A minibinder against a ricin B lectin domain

A surface that mixes aromatic rings with charged and polar loops poses a double problem. A partner must shield the rings from water while replacing the hydrogen bonds of any polar group it buries. The ricin B lectin domain-containing protein from Streptosporangiaceae presents such a site, here to a three-helix binder of 70 residues. Every structure and every verdict on binding comes from computation, not measurement.

Target sequence: MDIPARATLINKKSGLALDIAQCDMSDGGWVIQWTPHGRTNQIFRLEPADGGYRFIAEHSGKALDVSVANQNADFAMQWSINGSPSQIWYLKEHEAGVYRLIAKHSGKVLAVANASTDPGARVVQFEQGRDENELWLLKAVL

Starting binder: SGWDRYVKIFRPAYQRVKDKVENGEPDDYDKEVLKLMEEFLDAVDAGKDPAKSFEKFDKGWQKAYVRKYQ

A model of the two together, with the target as the first chain:
Amino acid sequence: MDIPARATLINKKSGLALDIAQCDMSDGGWVIQWTPHGRTNQIFRLEPADGGYRFIAEHSGKALDVSVANQNADFAMQWSINGSPSQIWYLKEHEAGVYRLIAKHSGKVLAVANASTDPGARVVQFEQGRDENELWLLKAVL
Amino acid sequence: SGWDRYVKIFRPAYQRVKDKVENGEPDDYDKEVLKLMEEFLDAVDAGKDPAKSFEKFDKGWQKAYVRKYQ
Repeated sequence: MDIPARATLINKKSGLALDIAQCDMSDGGWVIQWTPHGRTNQIFRLEPADGGYRFIAEHSGKALDVSVANQNADFAMQWSINGSPSQIWYLKEHEAGVYRLIAKHSGKVLAVANASTDPGARVVQFEQGRDENELWLLKAVL
Repeated sequence: SGWDRYVKIFRPAYQRVKDKVENGEPDDYDKEVLKLMEEFLDAVDAGKDPAKSFEKFDKGWQKAYVRKYQ
């Protein structure tokens, strides 16, 4: 299956979309899951990099990143593109169209804090497990 | 690394919210978030576990955010 150039990322467990809170334009803008609405703070361009991808939030032009260096429960954030391995994500297919996103710097997966199914729950990197909160449907945006 | 680096990012965000509350046009969400951010920073400055302190901040923030935007 081809990796889409533009996608929304739908959490398999919650059915909620990866979202940059408040359409924040700043470095460090917080990443949550939220009711899917298809606006540009929920749309990511997939830019190939180093055998993986940067996920670029369309509203801000900033990359999906993790807070820094802390291995467990590091918060996802948006950050200006800077070449850091914390901005590069490997896609490991679980089933058709559903992926784990593995951060290059840490080897940890993009997941939802406490495996929450609630809107507004923070997105984090975490040790890979077996729960569906670490699985993301890449839904193409044409 | 880790929490020290994150606190460095958090302080400017805190200052922006504080400026809005003190000098701008704050709503109830802004005031609630300011209080939560102050509690987090006070706890970290007092030497408390930053991960637990942030978990408390985040739960409060999530409730405030849902109240305002949903």

Each mutant is made from, and compared with, the template, meaning the best design so far.

The first mutant, A to K at position 13 and Q to R at position 62, is predicted to bind better and becomes the template. Where alanine had no lasting contact, K13 in helix 1 pairs with target D24 and leans on W30. In helix 3, R62 trades a hydrogen bond to the backbone of target P119 for a salt bridge with D118. Either new charge pair could explain the gain.

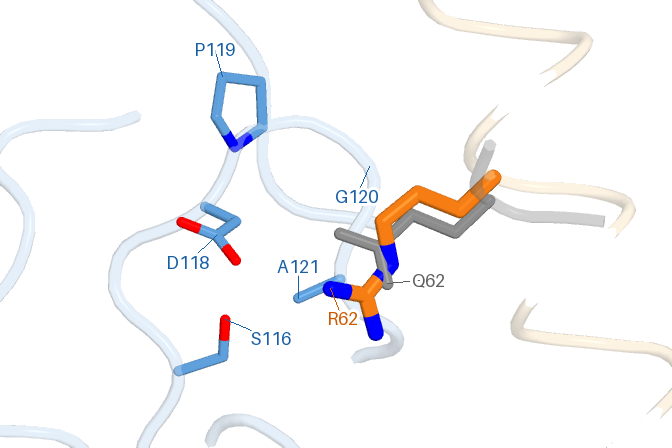
Q to R at position 62 near target D118, P119 and G120, with the old side chain gray, the new orange and target residues blue. Throughout, dashed lines are the polar contacts of just the one model drawn; a bond that most other predictions lack is treated as absent in the text.

With W to L at position 61 and R to K at position 62, the design is predicted to bind far worse and cannot be placed reliably. The template's W61 spans target A21, W30, I32 and R122. Lysine keeps the charge at 62, so losing the broad indole ring is the likelier cause.

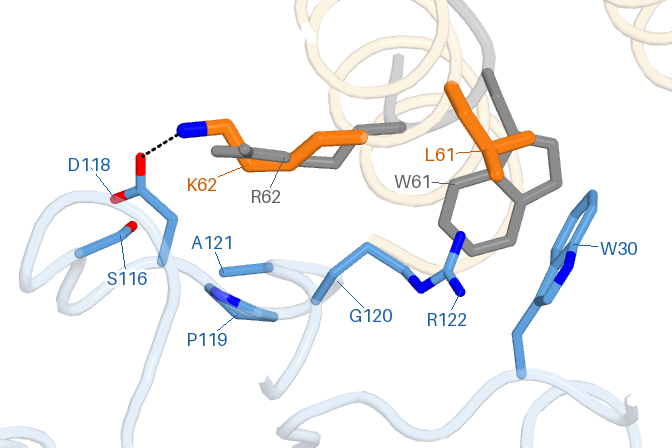
W to L at position 61 and R to K at position 62, near target W30, D118 and R122.

Combining Y to L at position 65, V to Y at position 66 and Q to V at position 70 makes predicted binding far worse, with no dependable pose. All three original residues touch target W34, and binder Y65 also hydrogen-bonds to the backbone of target Q22, which a leucine side chain cannot do.

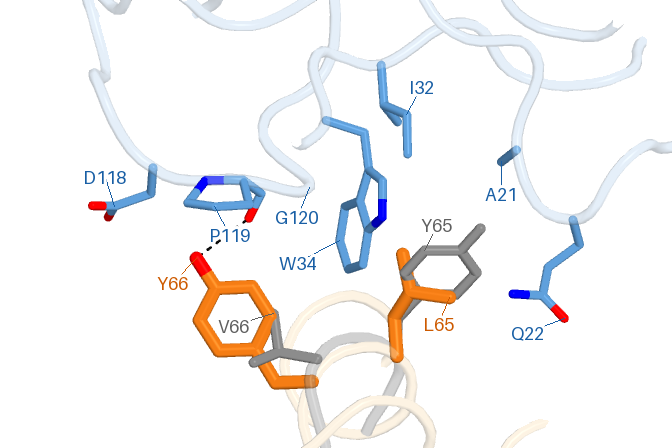
Y to L at position 65 and V to Y at position 66, near target Q22, I32 and W34.

A mutant carrying R to G at position 5, R to V at position 62 and Y to S at position 69 is predicted to bind far worse. Its placement is uncertain, but valine cannot pair with target D118, and serine is probably too short to bridge target Q22 and W34 as tyrosine does.

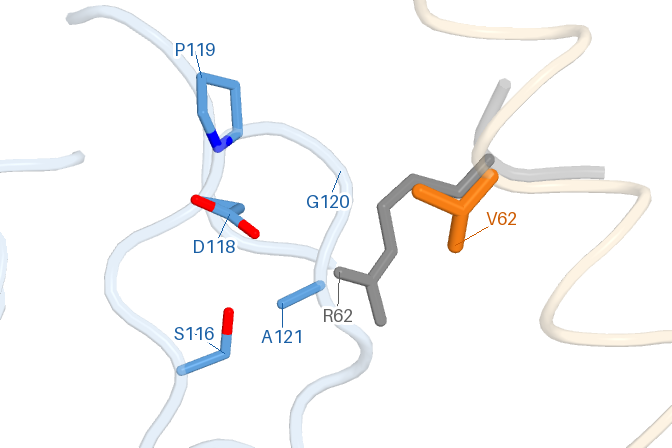
R to V at position 62, near target D118, G120 and A121.

Substituting R to P at position 5, Y to L at position 6 and Y to N at position 65 gives far worse predicted binding and no settled pose. Proline may distort helix 1, while the other changes remove rings lying against target F75 and W34.

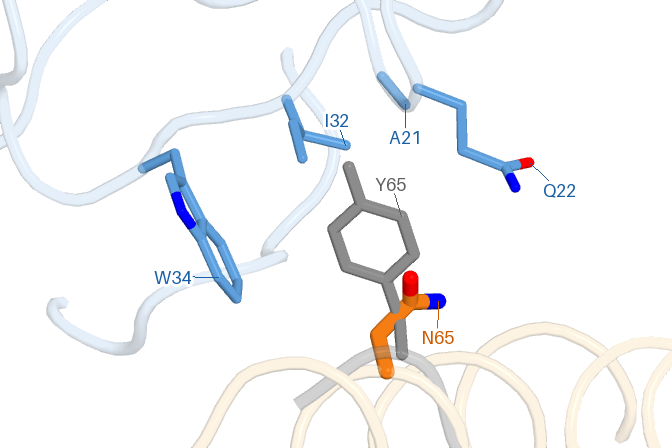
Y to N at position 65, overlaid on the template's pose near target Q22 and W34.

The mutant with R to P at position 5, I to V at position 9 and F to Y at position 54 is predicted to bind far worse. Without a trustworthy pose, the possible causes include helix distortion, a shorter reach toward target M77 and W79, and a hydroxyl crowding target F75 and R122.

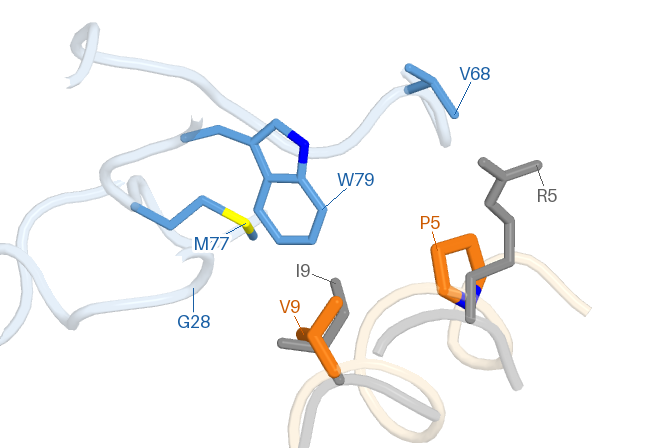
R to P at position 5 and I to V at position 9, near target V68, M77 and W79.

Together, R to Y at position 5, F to T at position 57 and Y to I at position 65 make predicted binding far worse and leave the pose unresolved. The binder's rings against target W30 and W34 give way to smaller, branched side chains that probably cover flat indoles poorly.

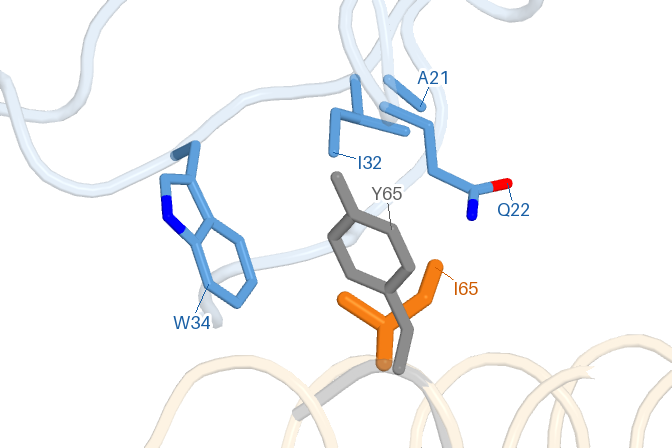
Y to I at position 65, overlaid on the template's pose near target I32 and W34.

Pairing R to Y at position 5 with Y to Q at position 69 yields a mutant predicted to bind far worse. Binder Q69 still meets target W34 but loses tyrosine's hydrogen bond and packing with Q22. Binder Y5 only grazes target W79, whereas arginine rested on V68, and binder F54 parts from target R122. Any of these losses may contribute.

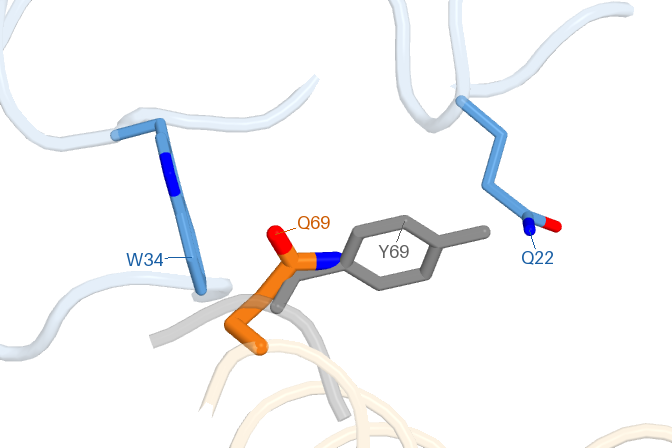
Y to Q at position 69, near target Q22 and W34.

With Y to S at position 29, R to I at position 62 and Y to N at position 65, the design is predicted to bind far worse. No reliable pose emerges, plausibly because two tyrosines that hydrogen-bond to target Q22 disappear along with the charge facing target D118.

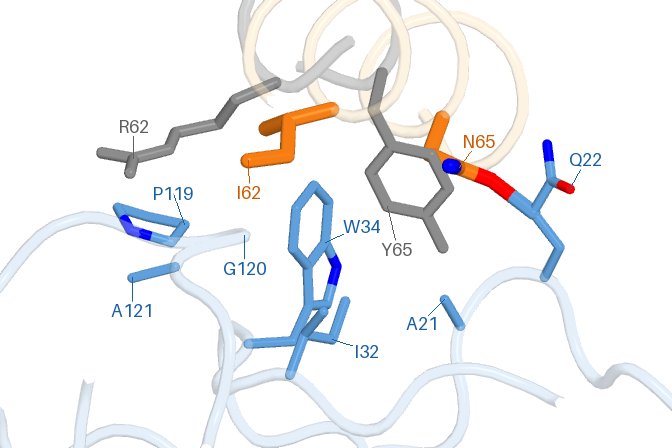
R to I at position 62 and Y to N at position 65, near target Q22, W34 and G120.

The double mutant F to L at position 10 and F to I at position 54 is predicted to bind far worse, and its orientation is unclear. In the template, F10 meets target W30, and F54 meets target F75 and R122. Both replacements are hydrophobic, suggesting that ring size or shape matters in at least one place.

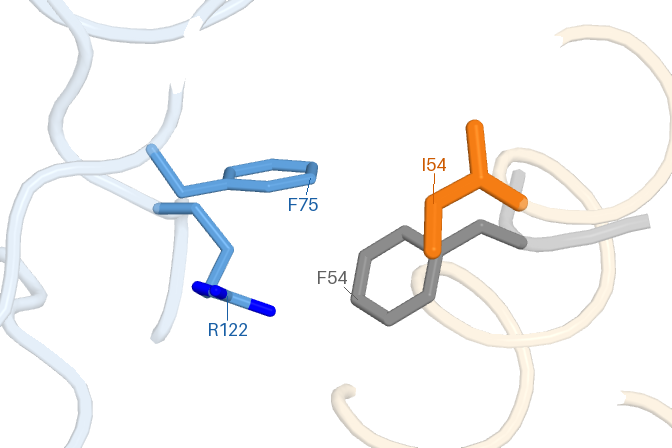
F to I at position 54, near target F75 and R122.

With Y to F at position 6 and P to A at position 12, the design is predicted to bind better, and both substitutions enter the template. Binder F6 stays against target F75 but gives up contact with M77 and a hydrogen bond to W30. Position 12 has no persistent contact before or after. The contacts do not explain the gain, though removing proline may steady helix 1.

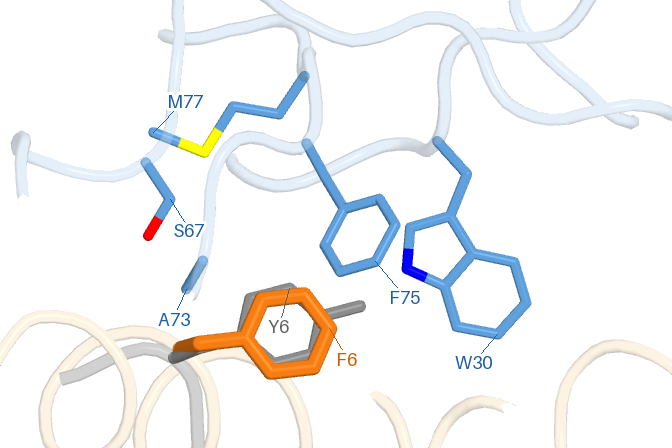
Y to F at position 6, near target W30, F75 and M77.

A mutant combining I to A at position 9, A to K at position 51 and G to K at position 60 is predicted to bind better and becomes the template. Unlike the alanine it replaces, K51 reaches a target loop, pairing with D74, touching A73 and hydrogen-bonding to the backbone of N72. This may outweigh the lost contacts of binder positions 9 and 6 with target M77 and F75. Binder A9 keeps target W79, joined there by binder R5, while position 60 stays off the interface.

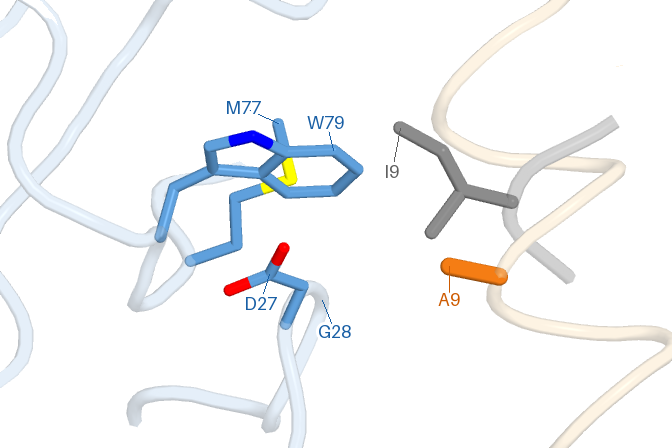
I to A at position 9, near target M77 and W79.

Changing R to K at position 5 and K to A at position 51 makes predicted binding worse. Binder K5 exchanges a hydrogen bond to target S67 for a salt bridge with D65, but A51 lets go of the target's N72 to D74 loop. The new charge pair apparently fails to compensate.

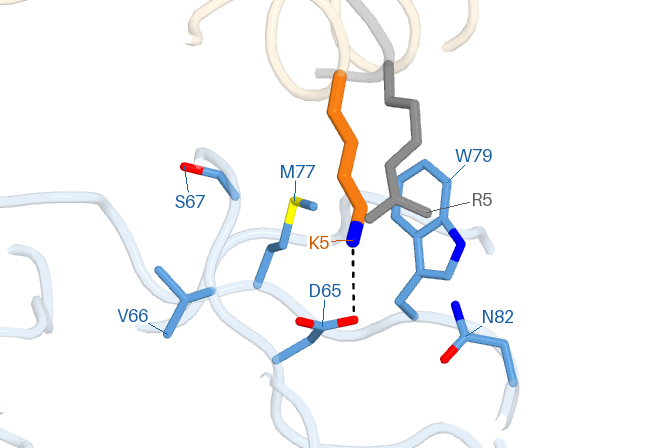
R to K at position 5, near target D65, S67 and W79.

The mutant with F to R at position 6, M to I at position 37 and K to S at position 51 is predicted to bind worse. Position 6 moves from target V68 to S67, D74, F75 and M77. Meanwhile position 37, in helix 2, loses target W30, and position 51 again releases the loop, consistent with a useful role for lysine there.

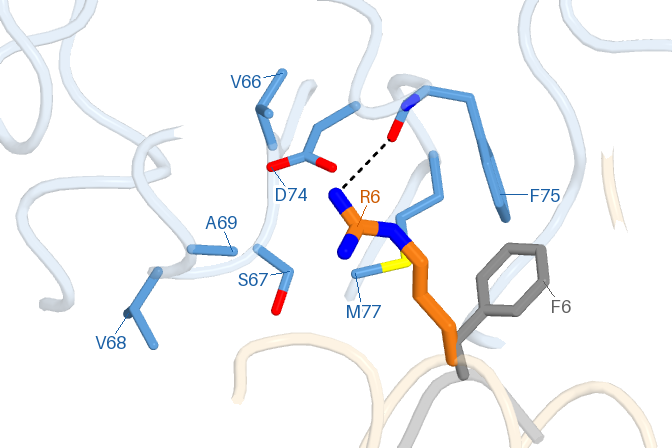
F to R at position 6, near target S67, D74, F75 and M77.

After R to Y at position 5, F to N at position 57 and Y to R at position 65, predicted binding is far worse, with no credible pose. The polar replacements at 57 and 65 probably cannot reproduce the ring packing against target W30, I32 and W34.

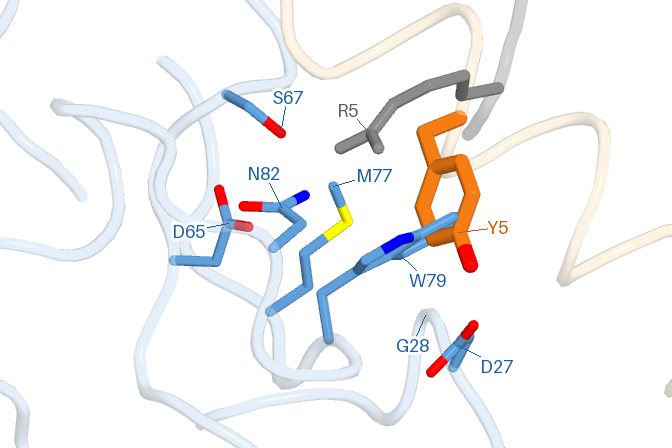
R to Y at position 5, overlaid on the template's pose near target S67 and W79.

A mutant with R to I at position 5 and Y to N at position 29 is predicted to bind far worse. Binder I5 keeps target W79 but cannot hydrogen-bond to S67. Binder N29 loses target Q22, and so does the binder's unchanged Y69, which suggests that the two tyrosines support each other.

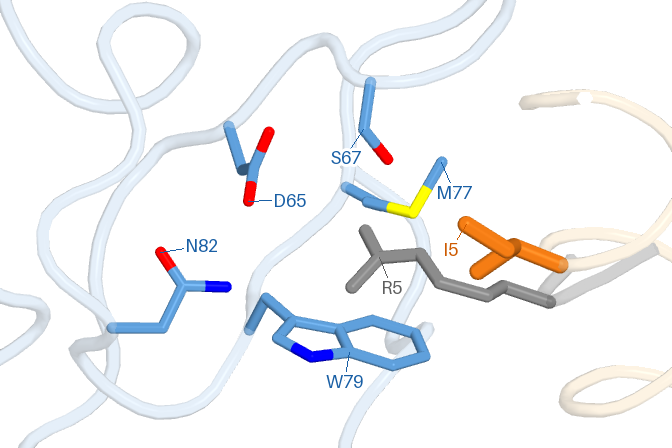
R to I at position 5, near target S67 and W79.

With R to K at position 5, D to N at position 58 and Y to M at position 69, the design is predicted to bind far worse. Binder K5 again pairs with target D65, but N58 reduces the salt bridge with target R122 to a hydrogen bond, and M69 keeps target W34 while losing Q22. Preserved packing seems not to make up for these polar losses.

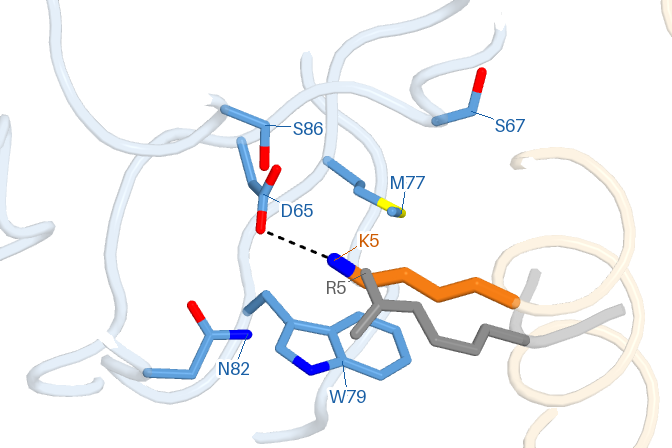
R to K at position 5, near target D65, M77 and W79.

The best design is the template carrying F6, A9, A12, K13, K51, K60 and R62. It is predicted to bind far better than the start, with a confidently modelled interface.

Final binder: SGWDRFVKAFRAKYQRVKDKVENGEPDDYDKEVLKLMEEFLDAVDAGKDPKKSFEKFDKKWRKAYVRKYQ

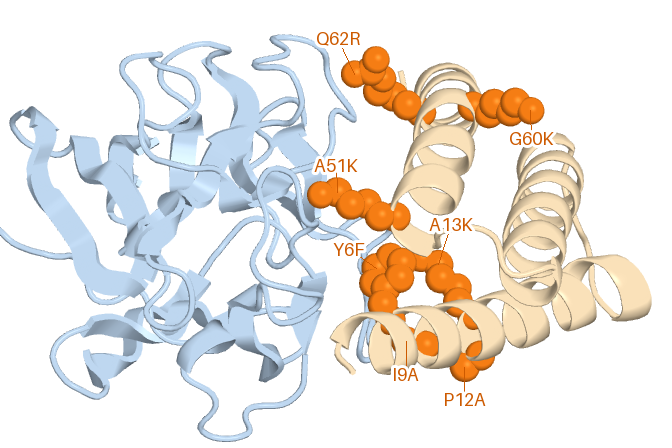
The final complex, with the target pale blue, the binder pale orange and side chains that differ from the start as orange spheres.

The predictions favor an aromatic binder face: F10, F54, F57 and W61 around target W30, Y65 and Y69 against target W34, and Y29, Y65 and Y69 hydrogen-bonding to target Q22. Around it they favor complementary charges, with binder K13, K51 and D58 facing target D24, D74 and R122 respectively. Binder R62 lies against target G120 and A121, although its salt bridge does not persist in the final model. Helix 1 accommodates phenylalanine at 6 and alanine at 9 and 12, with arginine retained at 5 beside target S67 and W79.

The predictions disfavor replacing the central rings with aliphatic or polar side chains, removing the charges at 51 and 58, and placing proline in helix 1. Because every mutant combines substitutions, these preferences are inferred from the overall pattern, and no single change can take the credit.